Side-chain choices for a minibinder against an adenine-specific DNA methylase domain

How do you cover a surface where greasy side chains sit among charges and exposed loop backbone? Burying nonpolar groups generally pays, but polar groups stripped of water need new partners. That is the problem posed by this site on a DNA methylase adenine-specific domain-containing protein from Lactobacillaceae.

The target sequence: MKFDVKTVNKVLEIDDAFKAPTKMMNLMLDPKKREKTFKKFLEIETDMSYEWFQEYFGDEQAERKSKKQDFTPSSISNLVAQLVGKDKSTYYEPAAGTGSMLIAKWWNDRLKNPLYKRPETDNPLIKFLTSPTFTYDPRAYWYQAEELSNRAIPFLIFNMSIRGMNGSITQCDCLSRKATRAFFIRNDTPNYLGFSEVIELPKNQEVADLLGVHWDE

The starting 90-residue minibinder: GELTPEEKKNAKLADSIKERLIKSDEEESDAAFEAVRDEANDNLEKFSNADLIEIMTLLQYVNGMRNKMYRKFVRLAKKYGLEKGGKLNN

Folding the sequences together gives this model.
């Protein structure tokens, strides 16, 4: 069953989709309410491979696709190199929206093995201990997302936290680098997917330097 | 029963690998980690089941902690007293 507007509004206990961003943000910033919210949504859908709110944000996705087409390949390549370097276990996405591409990247990352390749062996214990089921560790993969939209940010937080990701979310204009808020999505659990904590970062110079942004009043 | 000479040699190798994995994490040395990982990978068939489980568990832990961005943000959160989530305490 898909999450249409009526279903999302019912779970969020709101009477108008316009209220959803503020309500979701309040739920995501409270650890107990965040967990309750996840459990309510998980009663309806458990498939973590795709972004659940695409129908809810359809018009905004079309606008965001057009904005991404305005980026030049060199401006994006330079920004990636500047912010996250060349580490293949780190993913950067400007204008991420609610995170559909980030989720797809995450879904594939779960299959990777720290040994570079699985050994050829008949030993069943070695086969298990070198399989993605055992070797996947959420702390090995970093997802750094930027998004300007007040409407999208709370759902991007939802999507990263419910999947147990580690990463940062910066509410900013990805070209001008003017930012208003930033979050650390944190999961320290090694062998199991848990829900990530949501930590709002202070608006100081150290955080600005780390995220490559300028705080906008 | 007692360990054969070969089993004793492999147990000493397993102990060395565990110690070197821990040291590579403490030193934050990618080169040290990669050398130990490769040696562990070349010798997986030689270890007892207990040593194998311990080595692979430690390898997974140390490999996860090598992500530089995760480590930076964990340190940042500790510096500002933000180790558990919620709103900023301005």
């Amino acid at each position: 069953m898909k999450f249409d507007v009526k279903t999302v509004n019912k779970v969020l206990e709101i009477d108008d989709a316009f209220k959803a961003p503020t309500k979701m943000m309040n739920l995501m910033l409270d650890p107990k309410k965040r967990e309750k919210t996840f459990k309510k949504f998980l009663e309806i859908e458990t498939d973590m491979s795709y972004e659940w709110f695409q129908e809810y944000f359809g018009d905004e996705q079309a606008e965001r696709k057009s904005k991404k087409q305005d980026f030049t390949p060199s401006s994006i390549s330079n920004l990636v190199a500047q912010l996250v370097g060349k580490d293949k276990s780190t993913y950067y996405e400007p204008a991420a929206g609610t995170g559909s591409m980030l989720i797809a990247k995450w879904w594939n990352d779960r299959l990777k093995n720290p040994l570079y390749k699985r050994p050829e062996t008949d030993n069943p214990l070695i086969k298990f201990l070198t399989s993605p089921t055992f070797t996947y560790d959420p702390r090995a993969y970093w997802y750094q997302a930027e998004e300007l939209s007040n409407r999208a940010i709370p759902f991007l937080i939802f999507n990263m936290s419910i999947r147990g990701m580690n990463g940062s979310i910066t509410q900013c204009d990805c070209l001008s680098r003017k930012a208003t808020r930033a979050f650390f999505i944190r999961n320290d659990t090694p062998n199991y997917l848990g829900f990530s904590e949501v930590i709002e970062l202070p608006k100081n110079q150290e955080v600005a330097d780390l995220l490559g942004v300028h705080w906008d009043e | 029963g007692e360990l054969t000479p070969e089993e004793k040699k492999n147990a000493k190798l397993a102990d060395s690998i565990k110690e070197r994995l821990i040291k590579s994490d403490e030193e934050e040395s990618d080169a040290a980690f990669e050398a130990v990982r490769d040696e562990a990978n070349d010798n997986l068939e030689k270890f007892s089941n207990a040593d194998l489980i311990e080595i692979m568990t430690l390898l997974q832990y140390v490999n996860g902690m090598r992500n530089k961005m995760y480590r930076k943000f964990v340190r940042l959160a500790k510096k500002y007293g933000l180790e558990k989530g919620g709103k900023l305490n301005n």

All structures and binding changes here are computed, not measured. Each candidate is built on the best design so far and compared with it. Residues numbered above 100 belong to the target, and the rest to the binder unless stated otherwise.

The first candidate combines N67W and K84L, both in loops. Asn67 hydrogen-bonds to the target's Ala140 backbone, while Lys84 grazes Ile199. The swap is predicted to weaken binding. Leu84 reaches Arg186, but Trp67 finds no stable partner, so the lost hydrogen bond is a plausible cost.

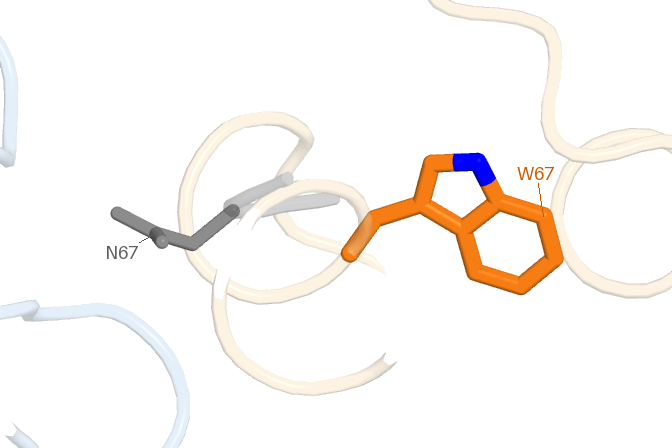
N67W, with the old binder overlaid on the new pose, the old side chain gray and the new orange; target residues, blue in close-ups, are too distant to appear. Here and below, any dashes link polar atoms that lie close in one sampled model; the text goes by what most predictions agree on, which may be fewer bonds.

Y61Q and Y80H replace two helical tyrosines. Tyr61 rests on Arg139, while Tyr80 touches Pro202 and hydrogen-bonds to Asn204 and Glu206. This variant is expected to bind about as tightly. Gln61 only brushes Arg139, but His80 keeps Pro202 and the Glu206 bond, which may suffice.

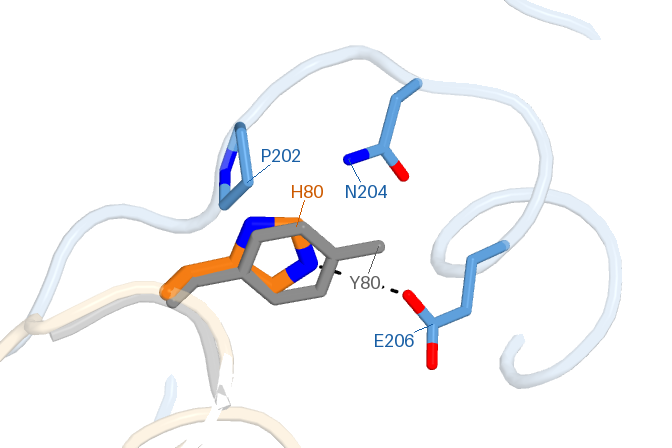
Y80H beside target Pro202, Asn204 and Glu206.

E2K changes a loop residue away from the interface, and V74K a helix 4 valine lying against Phe184 and Arg186. With both installed, predicted binding is equivalent. Lys74 only skims those residues and Asp188, suggesting that the valine's packing is dispensable.

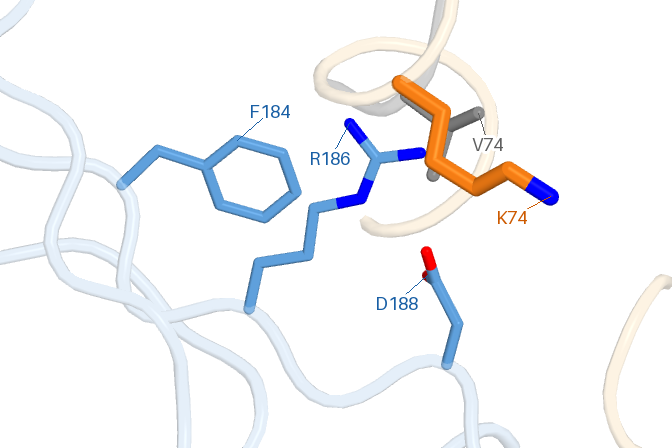
V74K with target Phe184, Arg186 and Asp188.

Y70K and F73H both fall in helix 4. Tyr70 contacts Arg139, Trp142 and Asn166 and hydrogen-bonds to Asp188. Phe73 nestles among Trp142, Ser168, Phe184, Leu201, Leu210 and Leu211. Swapping them leaves a far weaker predicted binder. Lys70 forms a salt bridge with Asp188 but sits near the positive Arg139, and His73 loses Leu201 and Leu211. Repulsion and poorer hydrophobic filling could both contribute.

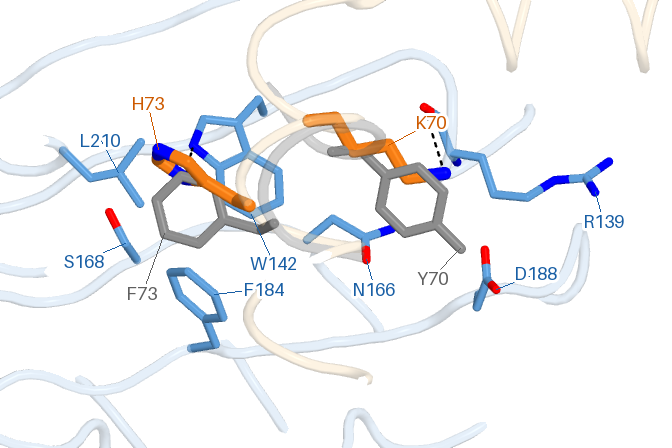
Y70K and F73H among target Arg139, Trp142, Phe184, Asp188 and Leu210.

Y70D replaces that same tyrosine, alongside G86I at a loop glycine whose backbone bonds to that of Val198. The variant is computed to bind less tightly. Asp70 keeps Trp142 and pairs with Arg186 but loses the ring's other partners, while Ile86 trades the backbone bond for contact with Ile199. The salt bridge apparently cannot cover these losses.

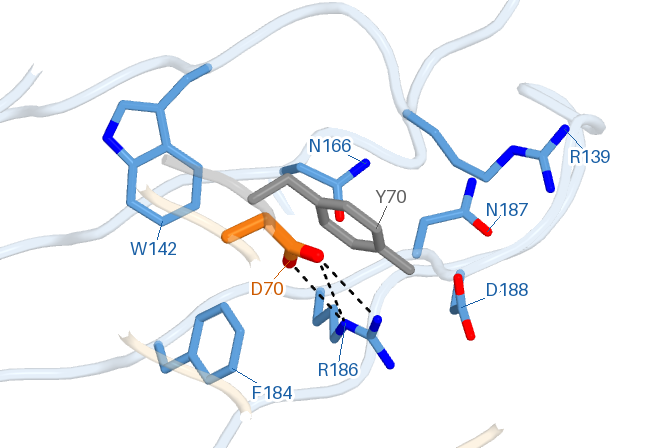
Y70D near target Arg139, Trp142, Arg186 and Asp188.

M56F alters a helix 3 methionine touching Leu115, Leu129 and Thr130, and V74L the valine on Phe184 and Arg186. Together they give an equivalent binder in the prediction. Phe56 exchanges Leu115 for Tyr116 and Phe134, and Leu74 keeps the valine's partners. Both sites seem to accept a larger hydrophobe without rewarding it.

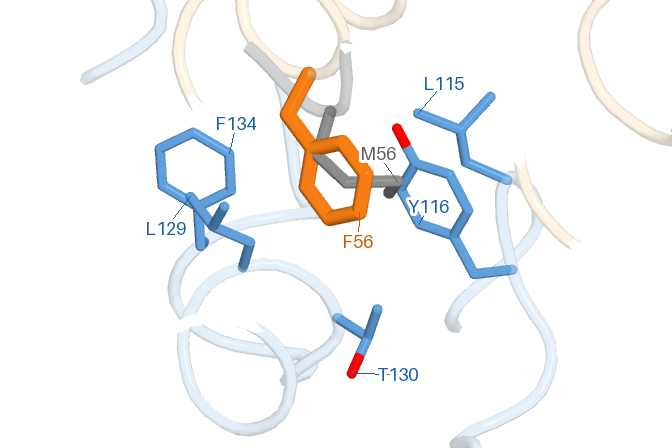
M56F with target Leu115, Tyr116, Leu129, Thr130 and Phe134.

Next come N63H and L88I. Asn63 in helix 3 meets Pro114, and Leu88 in the tail meets Pro202. The exchange leaves predicted affinity about level. His63 adds Leu115 and Ala140, while the tail loses its hold on Pro202, Val198 and target Leu29. The effects may cancel, or both may be small.

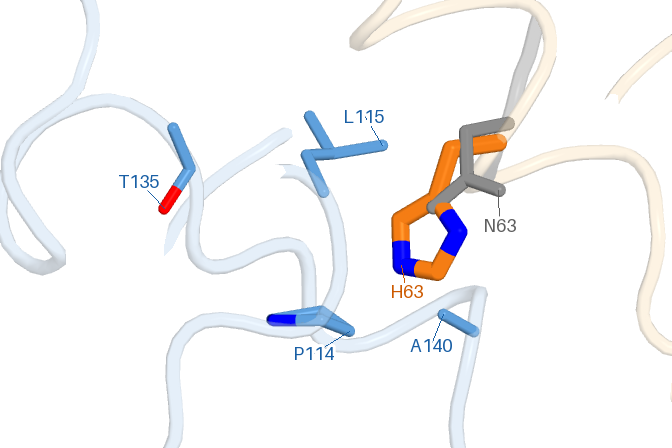
N63H beside target Pro114, Leu115, Thr135 and Ala140.

F73R replaces the enclosed phenylalanine, and K79I a helix 4 lysine salt-bridged to Glu206. This candidate is predicted to bind far less tightly. The binder shifts, Arg73 loses all three target leucines, and Ile79 touches Glu206 without pairing charges. A charge probably suits that greasy pocket badly, though the missing salt bridge may also matter.

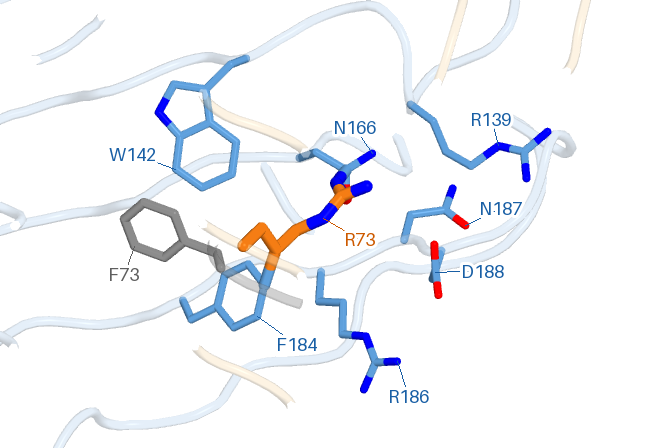
F73R with target residues including Trp142, Asn166 and Phe184.

I53L changes a helix 3 contact with Leu125, and L88F the tail's contact with Pro202. With these in place, modelled binding is comparable. Leu53 merely grazes Leu129, Phe88 stays on Pro202, and Gly86 loses its backbone bond, so those lost contacts appear minor.

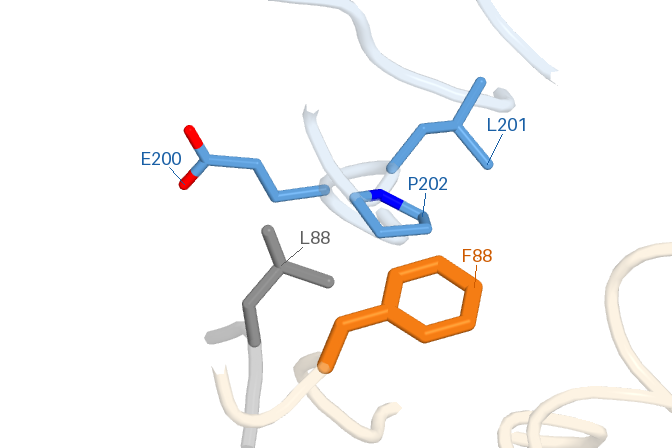
L88F alongside target Glu200, Leu201 and Pro202.

Consider E34D and G85F. Glu34 in helix 2 has no lasting partner, and Gly85 in the tail skims Glu197, Val198 and Ile199. The swap is expected to leave an equally good binder. Neither new residue engages the target, and Lys87 and Leu88 lose their contacts, again suggesting that the tail contributes little.

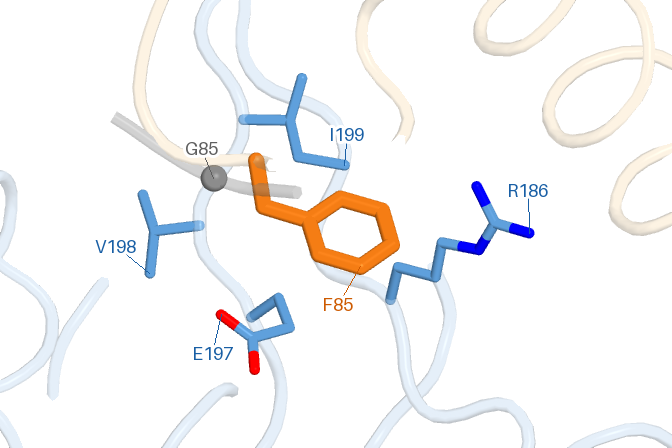
G85F with target Arg186, Glu197, Val198 and Ile199.

R37K and N41Y sit a turn apart on helix 2, where both old residues lean on Leu115. The variant is predicted to bind far more tightly and becomes the best design so far, so both replacements carry forward. Lys37 hydrogen-bonds to the Leu115 backbone, and Tyr41 spreads across Tyr116, Lys117, Pro119 and Thr130. The ring plausibly covers surface that asparagine cannot reach, although this pair does not separate the two contributions.

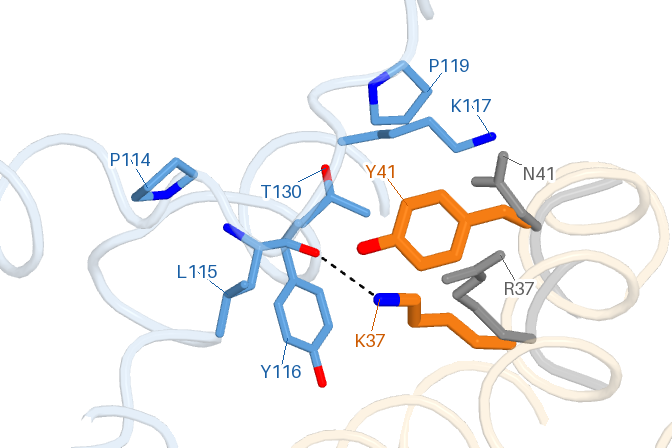
R37K and N41Y with target Leu115, Tyr116, Lys117, Pro119 and Thr130.

On this background, L44H and M56L alter helix 2's Leu44, which touches Ile126, and Met56, now resting on Leu129. With both installed, the computed binder is far inferior. The new residues keep those partners, so their own contacts do not explain the drop. Nearby, Tyr41 loses Tyr116 and Thr130, and Glu45 loses its hydrogen bond to Thr121, hinting that helix 2 sits less snugly.

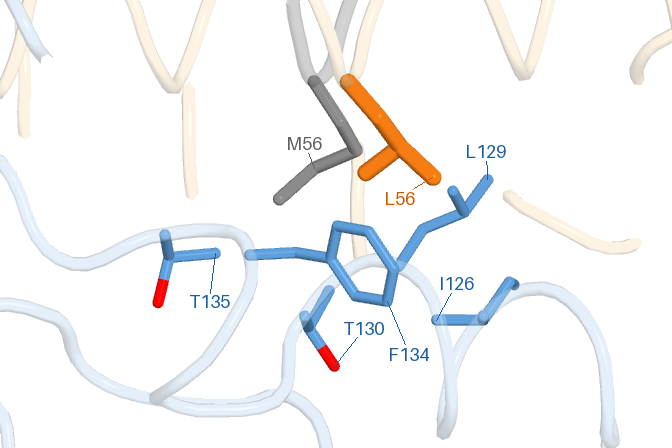
M56L near target Ile126, Leu129, Thr130 and Phe134.

N63A and E83D shorten Asn63, now against Tyr116, and the loop residue Glu83, which brushes Ile199. Swapping them in weakens predicted binding. Ala63 still touches Tyr116, Asp83 grazes Arg186, and Lys84 leaves Glu197. These modest changes offer no clear explanation.

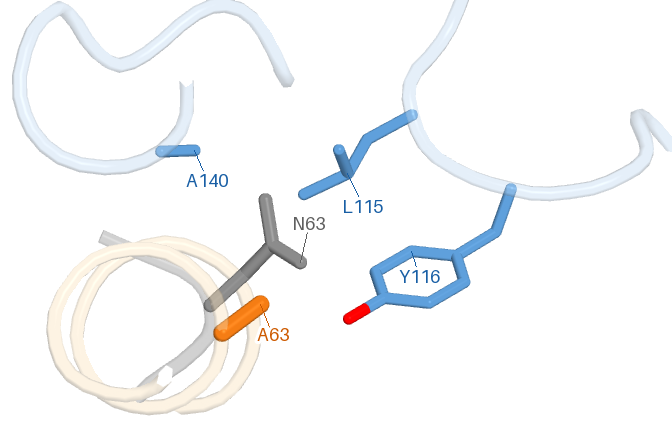
N63A beside target Leu115, Tyr116 and Ala140.

M56S replaces the methionine on Leu129, and L76K a helix 4 leucine against Glu206 and Val207. This variant is expected to bind less tightly. Ser56 touches Leu129 and Phe134, while Lys76 forms a salt bridge with Glu206 but loses Val207. Reduced nonpolar burial at either site may outweigh the new charge pair.

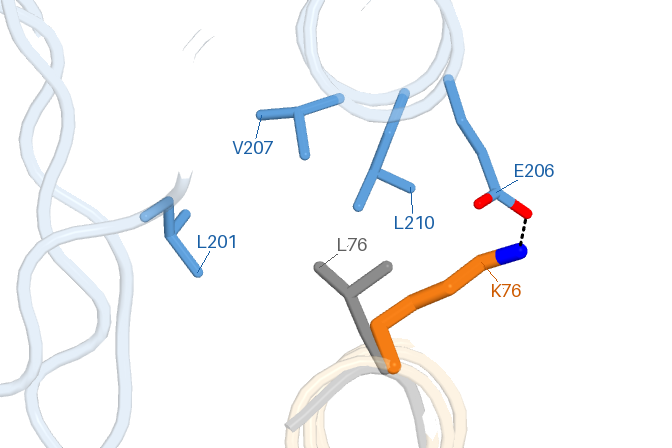
L76K with target Leu201, Glu206, Val207 and Leu210.

Now take Q60S with L88F. Gln60 in helix 3 contacts Thr135 and hydrogen-bonds to Asp137, while Leu88 lies along Glu200, Leu201 and Pro202. The pair yields an inferior binder in the prediction. Ser60 hardly reaches Phe134 and Thr135, and Phe88 disengages. Serine may be too short, since L88F is tolerated in an earlier candidate, though on a different background.

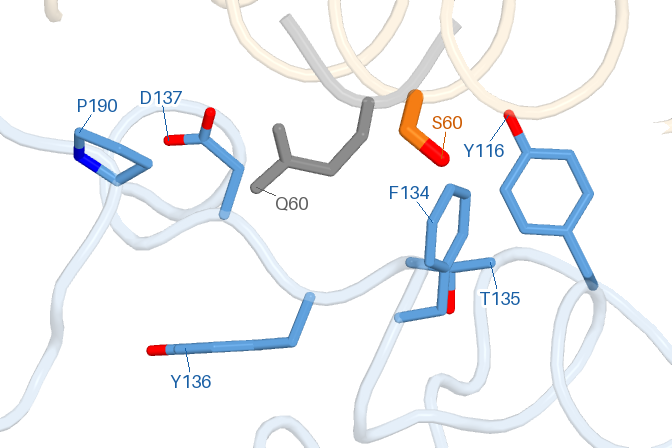
Q60S near target Tyr116, Phe134, Thr135 and Asp137.

Y41Q replaces the ring spanning Tyr116, Lys117, Pro119 and Thr130, and L82V a loop leucine on Ile199 and Pro202. The exchange is predicted to leave a weaker binder. Gln41 keeps Tyr116 and bonds to the Lys117 backbone but loses Pro119 and Thr130, and Val82 loses Pro202. Less packing at either position could be responsible.

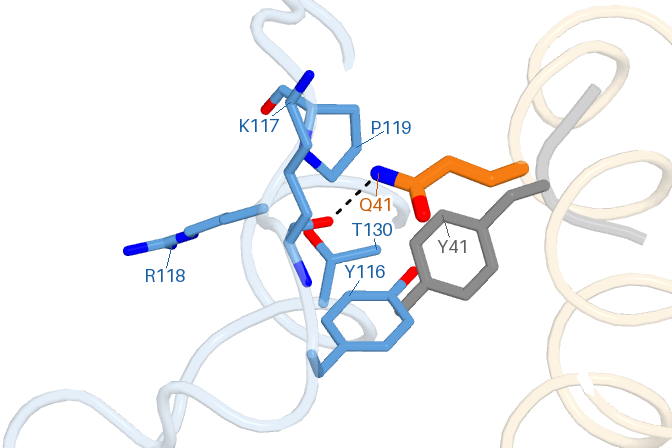
Y41Q with target Tyr116, Lys117, Pro119 and Thr130.

Q60V and G64A lie a turn apart on helix 3. Gln60 meets Thr135 and Asp137, while Gly64 scarcely reaches Asp137, Arg139 and Ala140. This candidate is computed to bind more tightly, and both replacements are kept. Val60 gives up the Asp137 hydrogen bond but sits against Tyr116, Phe134 and Thr135. Ala64 settles onto the glycine's three neighbours, and Asn63 gains a hydrogen bond to Tyr116. Closer packing probably outweighs the losses, which include Asn67's bonds to target Ser89, and alanine may also steady the helix.

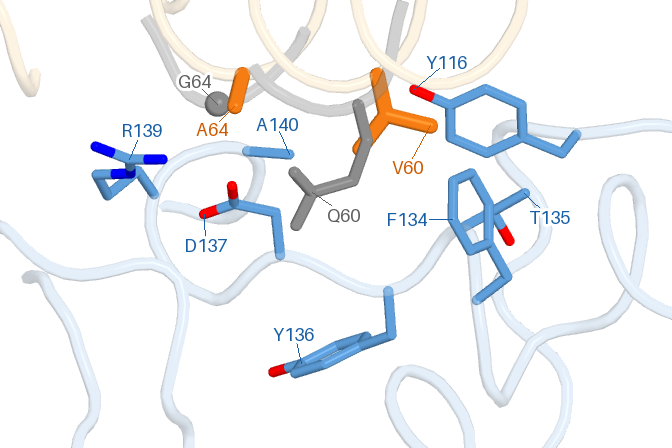
Q60V and G64A among target Tyr116, Phe134, Thr135, Asp137, Arg139 and Ala140.

The best design overall carries R37K, N41Y, Q60V and G64A, and is predicted to bind far more tightly than the start.

Its sequence: GELTPEEKKNAKLADSIKERLIKSDEEESDAAFEAVKDEAYDNLEKFSNADLIEIMTLLVYVNAMRNKMYRKFVRLAKKYGLEKGGKLNN

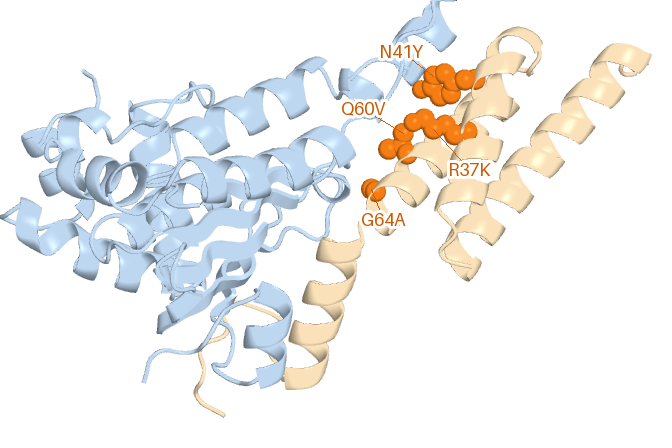
The final complex, with the target pale blue, the binder pale orange and side chains that differ from the start as orange spheres.

For this target, the predictions favor aromatic anchors on the binder: Phe73 in the pocket around Trp142 and Phe184, Tyr70 reaching Arg139 and Asp188, and Tyr41 against Lys117 and Thr130, accompanied by Lys37 bonding to the Leu115 backbone. Between them, they favor nonpolar Leu44, methionine or phenylalanine at 56, and compact Val60 with Ala64. Asn63 and Asn67 supply hydrogen bonds, while Leu76 and Lys79 meet the Glu206 region. Position 74 and much of the tail look more forgiving.

The predictions disfavor trading the rings for polar or charged side chains, giving up packing for a salt bridge, and placing serine at 56 or 60 or tryptophan at 67. Because the replacements come in pairs, each single-position preference remains an inference.